The binding site on this glutaredoxin domain-containing protein from Bacillota poses a mixed chemical problem. A glycine-rich loop offers mostly bare backbone, with a tyrosine and a phenylalanine nearby, while much of the remaining surface carries long, positively charged side chains. An antibody has to cover the flat and aromatic parts closely without stripping water from polar groups that it cannot pair.

Target sequence: MLEVYIKEGCPYCEKQLEVFKRKNLEYKLYNVSVDPEALKRAREEYKADKVPVVVEDGAVKNIGFGGGG

Starting antibody Fv: VH: EVKLDETGGGLVQPGRPMKLSCVASGFEFDEAWMNWVRQSPEKGLEWVAQINPEEHLGETYYSDSVKGRFTISRDDSKSSVYLQMNNLRVEDMGIYYCTGFELNKEYWGQGTSVTVSS VL: DVVMTQTPLSLPVSLGDQASISCRSSQSAGPLDDSNDLRWYLQKPGQSPKVLIYKISNRASGVPDRFSGSGSGTDFTLKISRVEAEDLGVYFCSQHHDFKSTFGGGTKLEIK

Structure prediction before any mutation:
């Protein structure tokens, strides 16, 4: 299961979602700007200091996009 | 232990090409965002180019100062990233570093020197 | 593009002094996000830059606790509580904005 954690107004997040669309991938989206539990998971469970955060089957695949976020 | 080893620098005349190579070890290279960053006394540290992992379509990004002249590429089977530099100018001279991002960790190589002079 | 301005350009110190280096960005990371990946690097003579601080205040692995980072918005500071000989070199800050990395011009920490 592919999950992505994003925030509002994030151009790096938009680029990540564009990649998923171009690869025709299905994913579950969490918006940390409005979902405090998603924010807590991203920060505490996945140790992310940037968005987007991509997680596959509980394993973090990337934090940020291209070194940004 | 993470290592990024740059090679290919040296002396080159203006207008000529040069290709830099960087061999990586000690991290998941195929998941890493790889970059070239250069350093000169005049301009300091200057980002040059980035190549995304294949999982992110291998897209490339260039600074305006090198766009159209430089090409970044990668070969994941050799854990290597390359910078093909065409039509070199005096303002391109400096130390070129290979850098990478993996899961919020940032890695830097030792650099290879590029001298553009007649 | 984001412009990163460092001050001072040169900072002469005696060993054991406290040192403070400023970095100012031309653009904020964003008003609704407390996450800012402002980074600090030390380049010792003859070496490549090495990461000291990421996300404003987090020390990279192996960085002594005499280094501390702070700041918000557009203004950031690196402090060294007691300068040691191995701290000498050039300090850079950086941010990543609009898919580009931007670096400050550097601050040379040197002995008086």
């Amino acid at each position: 299961m592919l999950e992505v954690y994003i925030k509002e107004g994030c151009p790096y997040c938009e680029k990540q979602l564009e990649v998923f669309k171009r690869k025709n991938l299905e994913y579950k989206l969490y918006n940390v700007s409005v979902d405090p539990e998603a924010l807590k998971r991203a920060r505490e469970e996945y140790k992310a200091d940037k968005v987007p955060v991509v997680v596959e089957d509980g394993a973090v695949k990337n934090i940020g996009f291209g070194g940004g976020g | 232990e993470v290592k990024l080893d740059e090679t290919g620098g040296g002396l080159v005349q203006p207008g000529r090409p040069m290709k830099l190579s960087c061999v990586a070890s000690g991290f998941e290279f195929d998941e890493a965002w790889m970059n070239w960053v250069r350093q000169s006394p005049e301009k300091g540290l200057e980002w040059v180019a980035q190549i995304n992992p294949e999982e992110h379509l291998g897209e490339t990004y260039y600074s305006d100062s090198v766009k159209g002249r430089f090409t970044i590429s990668r070969d994941d089977s050799k854990s290597s990233v390359y910078l093909q530099m065409n039509n070199l100018r005096v303002e391109d001279m400096g130390i070129y570093y290979c850098t990478g991002f993996e899961l919020n960790k940032e890695y830097w190589g030792q650099g290879t020197s590029v001298t553009v002079s007649s | 593009d984001v412009v990163m301005t460092q001050t001072p350009l040169s900072l002469p110190v005696s060993l054991g002094d406290q040192a403070s280096i400023s970095c100012r960005s031309s653009q904020s990371a964003g008003p609704l996000d407390d996450s800012n990946d402002l980074r600090w690097y030390l380049q010792k003579p003859g070496q490549s830059p090495k990461v000291l601080i990421y996300k404003i205040s987090n020390r990279a692995s192996g960085v002594p606790d005499r280094f501390s980072g702070s700041g918000s918005g557009t203004d950031f500071t690196l402090k060294i509580s007691r300068v040691e000989a191995e701290d000498l070199g050039v300090y850079f800050c950086s941010q990543h904005h609009d898919f580009k990395s931007t670096f400050g011009g550097g601050t040379k920490l040197e002995i008086k």

The prefixes H: and L: mark the antibody's heavy and light chains, and residues without a prefix belong to the target. Numbering is sequential along each chain. All structures and binding effects described here are inferred by computation, not observed in experiments.

## Step 1: H:W33->T

This mutation brings a large predicted loss against the starting design. The tryptophan, in CDR-H1, lies against F65 and G66 in the glycine-rich loop. With threonine, the complex cannot be modelled reliably, so its new contacts are unknown. A small, branched side chain probably cannot replace the broad ring that covers this flat surface.

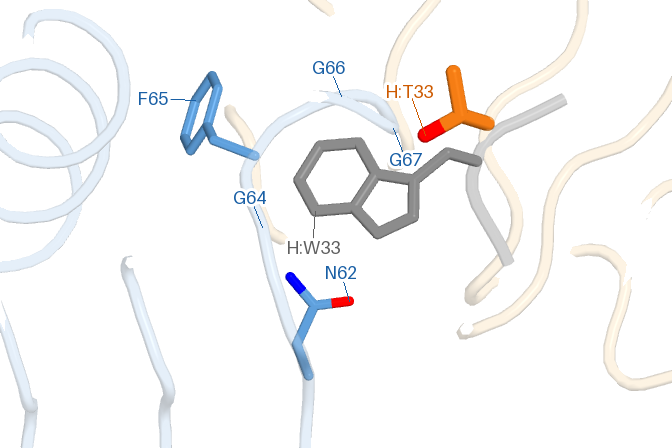
H:W33->T near N62 and G64 to G67, with the old side chain in gray, the new one in orange and target residues in blue. Dashes in these pictures mark polar contacts in a single prediction; a bond that most other predictions lack is treated as absent in the text.

## Step 2: H:L57->P

With proline at this CDR-H2 position, the modelled interaction gets much weaker. Leucine rests on V19, R22 and K23 along a target helix, where even the charged residues offer hydrocarbon stems. The variant has no dependable placement. Proline has less reach and restricts the backbone, and either property could spoil the fit.

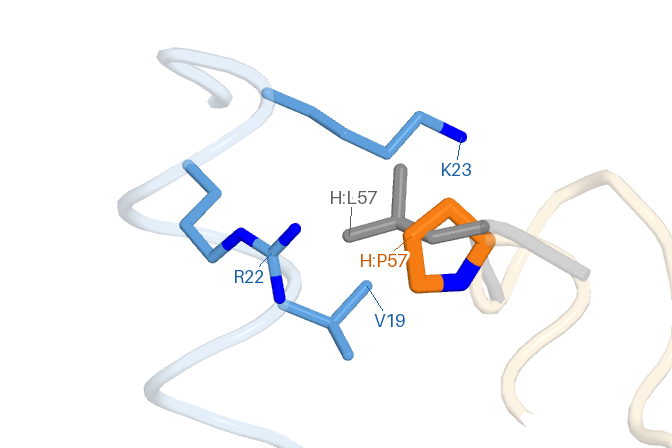
H:L57->P beside V19, R22 and K23, with the variant overlaid on the earlier pose.

## Step 3: L:F99->H

Histidine in place of this CDR-L3 phenylalanine gives a large predicted loss. The phenylalanine contacts P11, Y12 and K15, and its backbone hydrogen bonds to Y12. How the variant would sit is uncertain, but a smaller, more polar ring is plausibly a poor match for these largely nonpolar contacts.

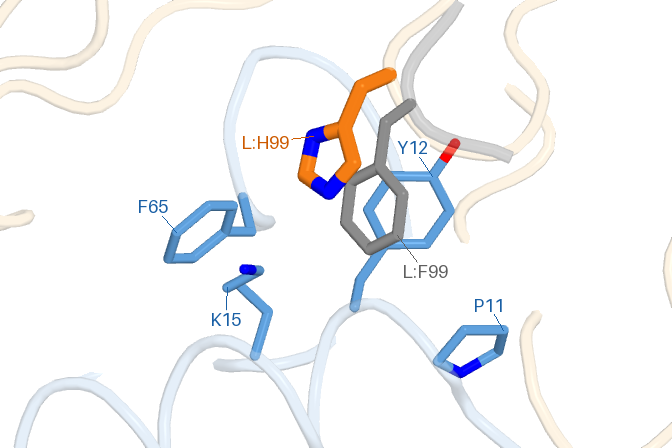
L:F99->H among P11, Y12, K15 and F65, with the variant overlaid on the earlier pose.

## Step 4: H:L57->H

Predicted binding also falls sharply when H:L57 becomes histidine. No trustworthy arrangement replaces leucine's contacts with V19, R22 and K23. Since histidine lacks proline's backbone restriction, the two results together suggest that the aliphatic side chain itself matters. The starting design remains the best design so far.

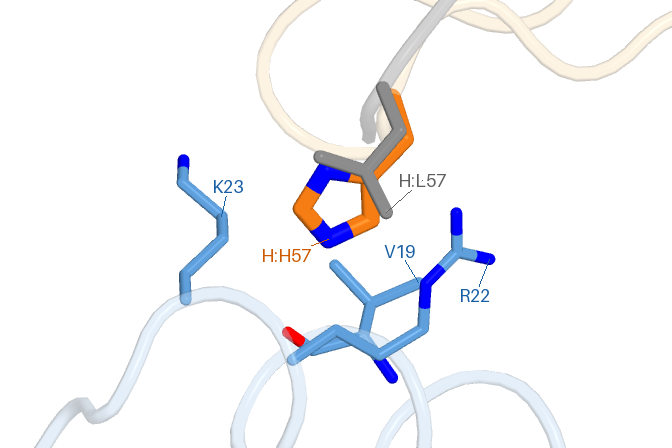
H:L57->H beside V19, R22 and K23, with the variant overlaid on the earlier pose.

## Step 5: L:H96->L

With leucine at this CDR-L3 position, the modelled interaction gets stronger. Histidine touches Y12, G67 and G68 and hydrogen bonds to Y12 and the G66 backbone, whereas leucine simply rests against Y12. Elsewhere, H:Q50 gains a hydrogen bond to the G66 backbone and L:Y54 engages D49. The salt bridge from L:D37 to K50 disappears, as do backbone hydrogen bonds from L:D98 and L:F99 to Y12.

Burying a polar group costs it its bonds to water, so a nonpolar neighbour for Y12 may be the better bargain. The mutation is carried forward.

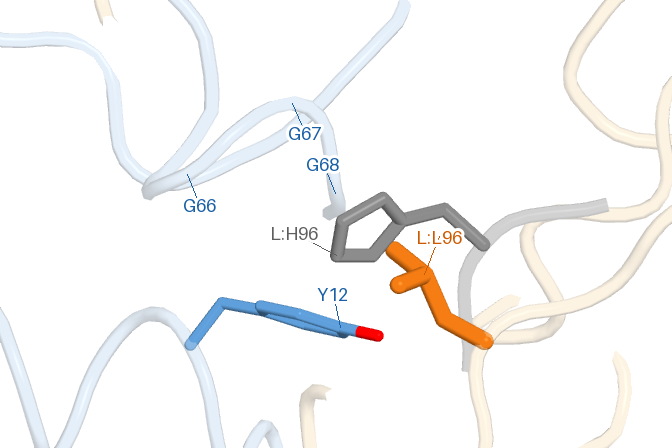
L:H96->L with Y12, G66, G67 and G68.

## Step 6: L:D33->S

Serine here in CDR-L1 leaves predicted binding about the same. Although the aspartate pairs with K7 in the starting design, it has no stable target contact in the best design so far, so there seems little to lose. Serine only grazes P11, and H:N104 gains a hydrogen bond to the K47 backbone. Aspartate stays.

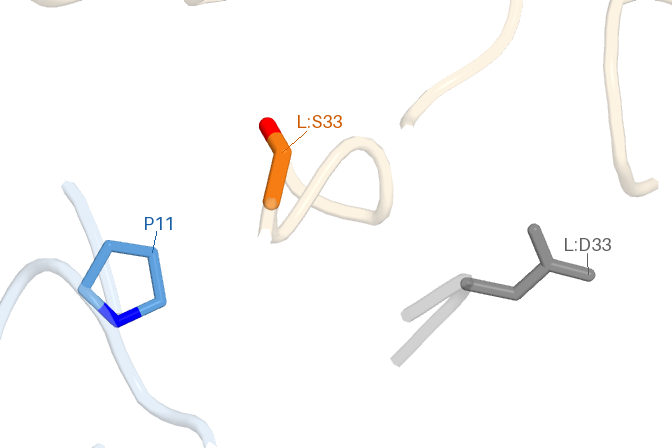
L:D33->S near P11, with the earlier binder overlaid on the new pose.

## Step 7: H:L103->N

A large predicted loss follows this CDR-H3 mutation. Leucine lies along N62 and I63 on a target strand. Asparagine still touches I63 and hydrogen bonds to its backbone, while L:K55 gains a bond to the D49 backbone. The two side chains are similar in size, so the new bonds apparently fail to repay the loss of nonpolar contact.

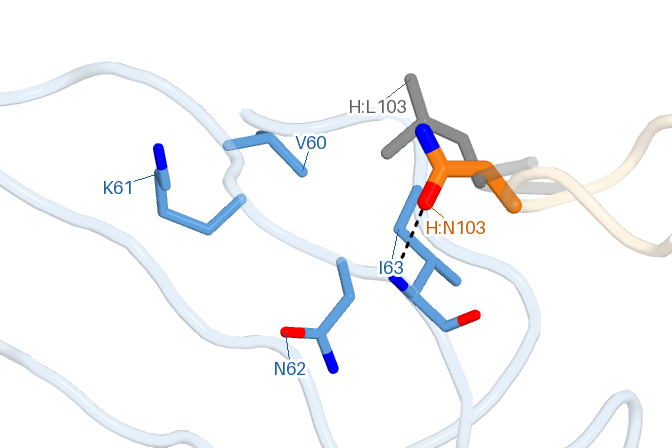
H:L103->N alongside V60, K61, N62 and I63.

## Step 8: H:F101->M

The modelled interaction becomes far weaker with methionine at this CDR-H3 position. Phenylalanine sits against G67, and the variant cannot be placed with confidence. Glycine lets a flat ring approach the backbone closely, a fit that flexible methionine may be unable to reproduce despite being hydrophobic.

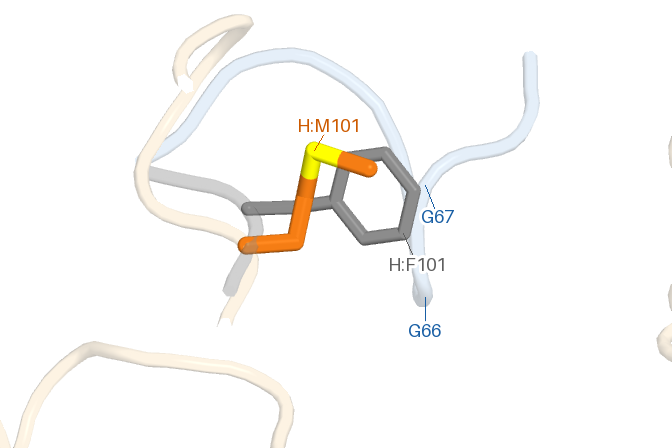
H:F101->M next to G66 and G67.

## Step 9: H:L103->G

Removing the H:L103 side chain produces a predicted loss. Leucine's contacts with N62 and I63 give way to faint ones with K50 and I63. The salt bridge from H:E31 to K61 and the hydrogen bond from L:N58 to D49 also go. Glycine costs less than asparagine, perhaps because leaving a gap is cheaper than burying an amide. Leucine is retained.

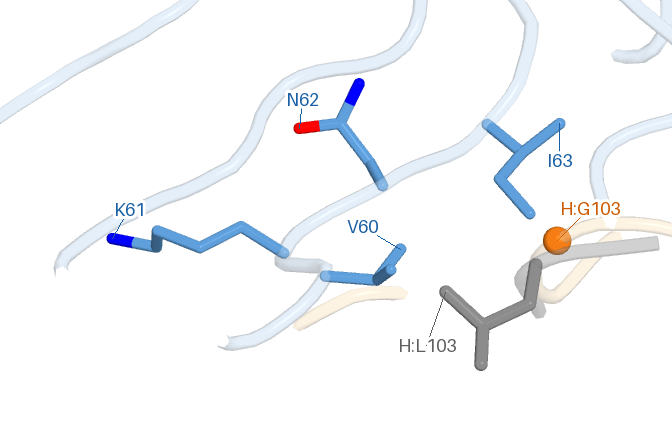
H:L103->G alongside V60, K61, N62 and I63.

## Step 10: L:L96->N

Asparagine at this position weakens the modelled interaction. Where leucine only leans on Y12, asparagine adds hydrogen bonds to it and touches G68. The salt bridge from L:D37 to K50 returns and L:K55 switches backbone partners from G69 to D49, but L:Y54 and L:N58 lose their hydrogen bonds to D49. As with histidine, polar bonding to Y12 seems worth less than leucine's nonpolar cover.

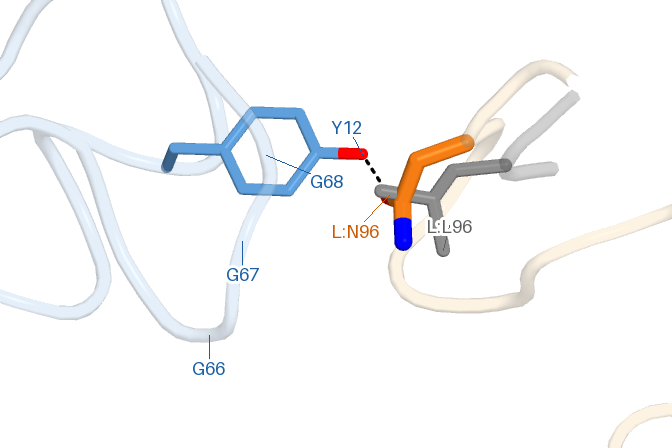
L:L96->N with Y12, G66, G67 and G68.

## Step 11: H:N52->F

This CDR-H2 mutation brings a predicted gain. Asparagine scarcely reaches F65, while phenylalanine settles against both F65 and G66. Around it, L:F99 now contacts F65, H:E31 lies against K61, and H:N104 hydrogen bonds to the K47 backbone. The ring probably fills underused space and helps enclose the target's phenylalanine. It joins L:H96->L in the best design so far.

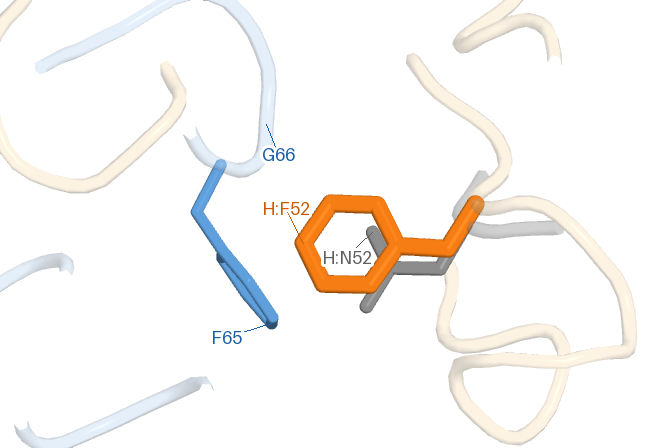
H:N52->F next to F65 and G66.

## Step 12: L:L32->F

Phenylalanine at this CDR-L1 position causes a large predicted loss. Leucine makes only glancing contact with P11, and the variant yields no reliable complex, so the contacts do not explain the result. A light contact need not mean that there is room for a larger residue.

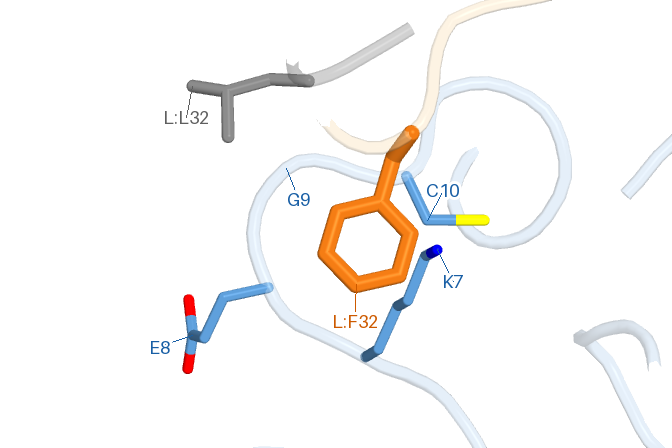
L:L32->F near K7, E8, G9 and C10, with the variant overlaid on the earlier pose.

## Step 13: H:E55->D

Shortening this acidic CDR-H2 side chain strengthens the modelled interaction. The backbone hydrogen bond to K23 persists, but the salt bridge moves from K23 to K61. H:N104 gains contact with D49, while H:F52 loses contact with G66. Aspartate may place the same charge more favorably, with less flexibility to give up on binding. The best design so far now includes this mutation too.

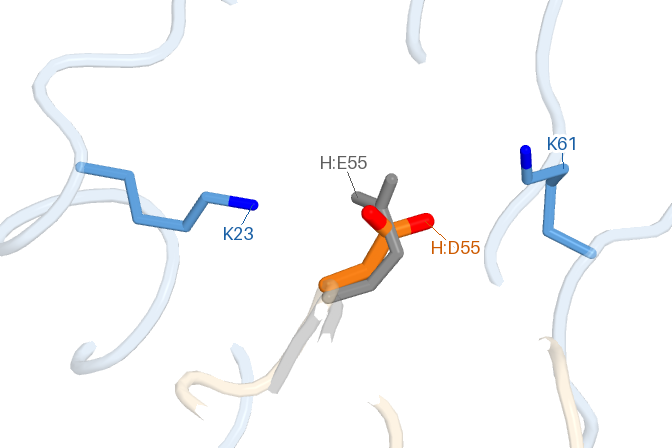
H:E55->D with K23 and K61.

## Step 14: L:L96->S

Predicted binding drops steeply with serine here. Leucine by now contacts both Y12 and G67, whereas serine hardly reaches Y12, and the antibody shifts on the target. H:Q50 loses its hold on G66 and H:E31 its salt bridge to K61, while H:D55 pairs with K23 and H:L57 meets K15 and E18. Leucine's bulk may therefore help position the whole interface.

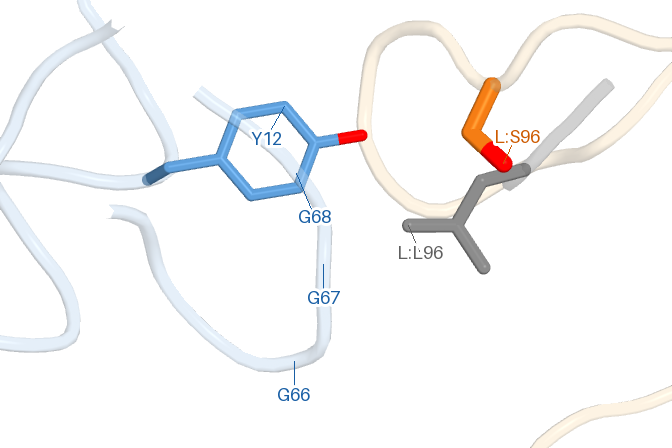
L:L96->S with Y12, G66, G67 and G68.

## Step 15: H:F52->W

Enlarging this ring makes the modelled interaction much weaker. Tryptophan keeps the F65 contact and adds K15, but the antibody moves. As in step 14, H:D55 and H:L57 gain helix contacts while H:Q50 lets go of G66 and H:E31 loses its salt bridge. The space appears to suit phenylalanine, with asparagine too small or polar and tryptophan too large.

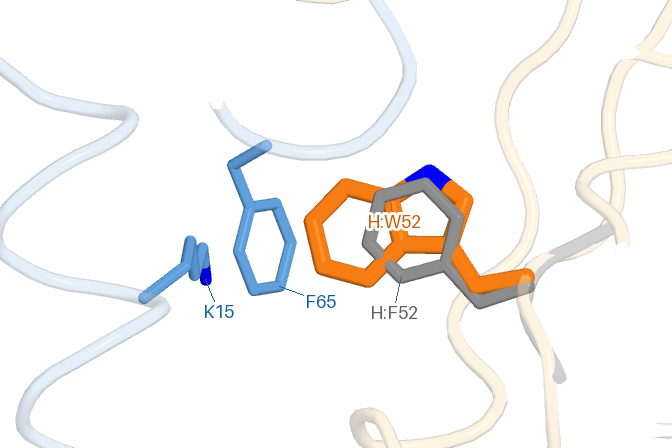
H:F52->W beside K15 and F65, with the earlier binder overlaid on the new pose.

## Step 16: L:D37->V

This CDR-L1 mutation is essentially neutral for predicted binding. Aspartate only skims G67 and G68, whereas valine sits against Y12 and G68, and the H:L103 backbone gains a hydrogen bond to K50. The contacts do not reveal why these additions bring no benefit, and the mutation is not kept.

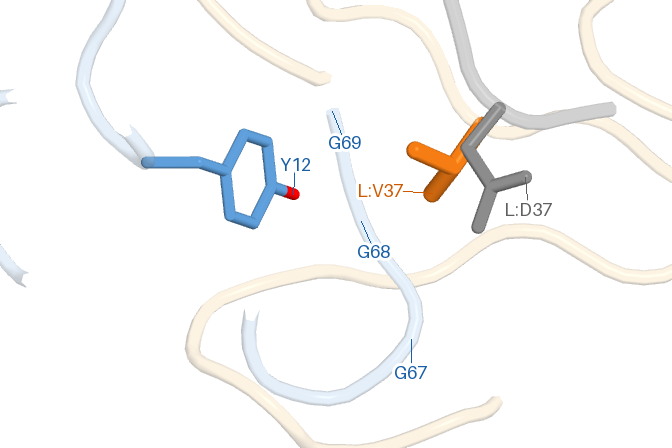
L:D37->V near Y12, G67, G68 and G69.

## Step 17: L:F99->Y

Adding a hydroxyl to this ring leaves the modelled interaction roughly unchanged. Tyrosine keeps the contacts with Y12, F65 and G66 but not K15. H:L103 picks up V60, and H:N104 loses its contacts with D49. Set beside the histidine result, this suggests that the six-membered aromatic ring is what counts. Phenylalanine stays.

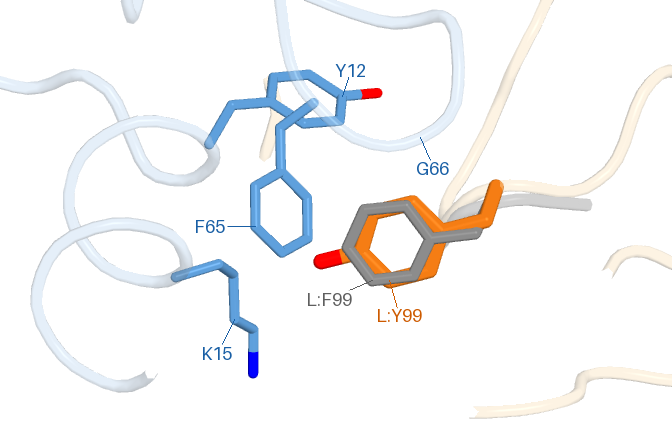
L:F99->Y among Y12, K15, F65 and G66.

## Step 18: L:L96->V

Trimming this leucine to valine gives a predicted loss. Contact with Y12 and G67 dwindles to a light touch on Y12. L:R39 gains a hydrogen bond to the G67 backbone, but H:N104 loses its bond to the D49 backbone and L:F99 parts from G66. Valine costs less than serine, yet nonpolar character apparently needs leucine's reach as well.

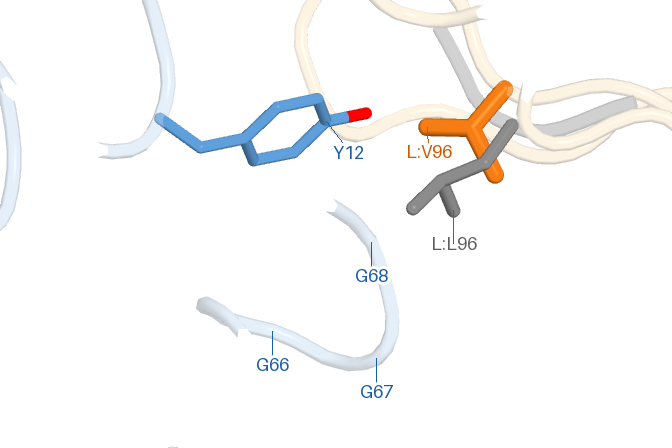
L:L96->V with Y12, G66, G67 and G68.

## What this target wants

The best design overall combines L:H96->L + H:N52->F + H:E55->D. It shows a large predicted gain over the start, and its interface is modelled with confidence.

Final sequence: VH: EVKLDETGGGLVQPGRPMKLSCVASGFEFDEAWMNWVRQSPEKGLEWVAQIFPEDHLGETYYSDSVKGRFTISRDDSKSSVYLQMNNLRVEDMGIYYCTGFELNKEYWGQGTSVTVSS VL: DVVMTQTPLSLPVSLGDQASISCRSSQSAGPLDDSNDLRWYLQKPGQSPKVLIYKISNRASGVPDRFSGSGSGTDFTLKISRVEAEDLGVYFCSQLHDFKSTFGGGTKLEIK

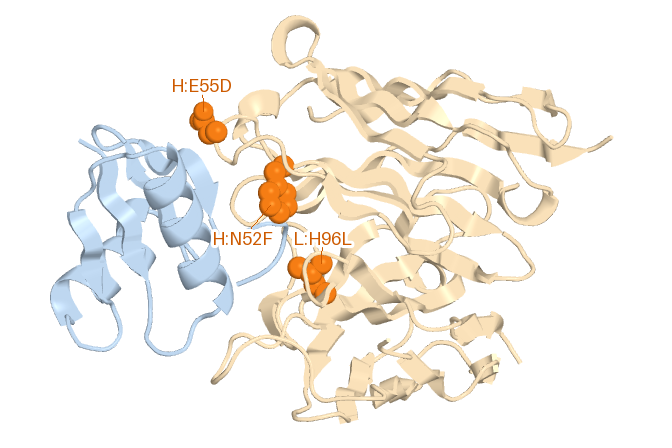
The final complex, with the target in pale blue, the antibody in pale orange and the side chains that differ from the start as orange spheres.

The predictions favor close, largely nonpolar cover over Y12, F65 and the neighbouring glycines. Aromatic rings supply much of it: H:W33 on F65 and G66, H:F52 on F65, H:F101 on G67, and phenylalanine or tyrosine at L:99 spanning Y12 and F65. Leucine is the preferred residue among those tried at L:96 against Y12 and G67, at H:57 against the helix, and at H:103 against N62 and I63.

Around this core, the predictions favor a short acidic side chain at H:55, paired with K61. The final model also has salt bridges from H:E31 to K61, H:E59 to R22 and L:D34 to K7, and a hydrogen bond from H:Q50 to the G66 backbone, although no mutation tests these directly.

L:33 and L:37 tolerate the substitutions tried. The changes to avoid, by these predictions, are making the key leucines shorter or polar, replacing the core rings with smaller or more flexible side chains, and adding too much bulk at H:52 or L:32. On this surface, a well-sized nonpolar side chain is generally predicted to be worth more than an extra hydrogen bond.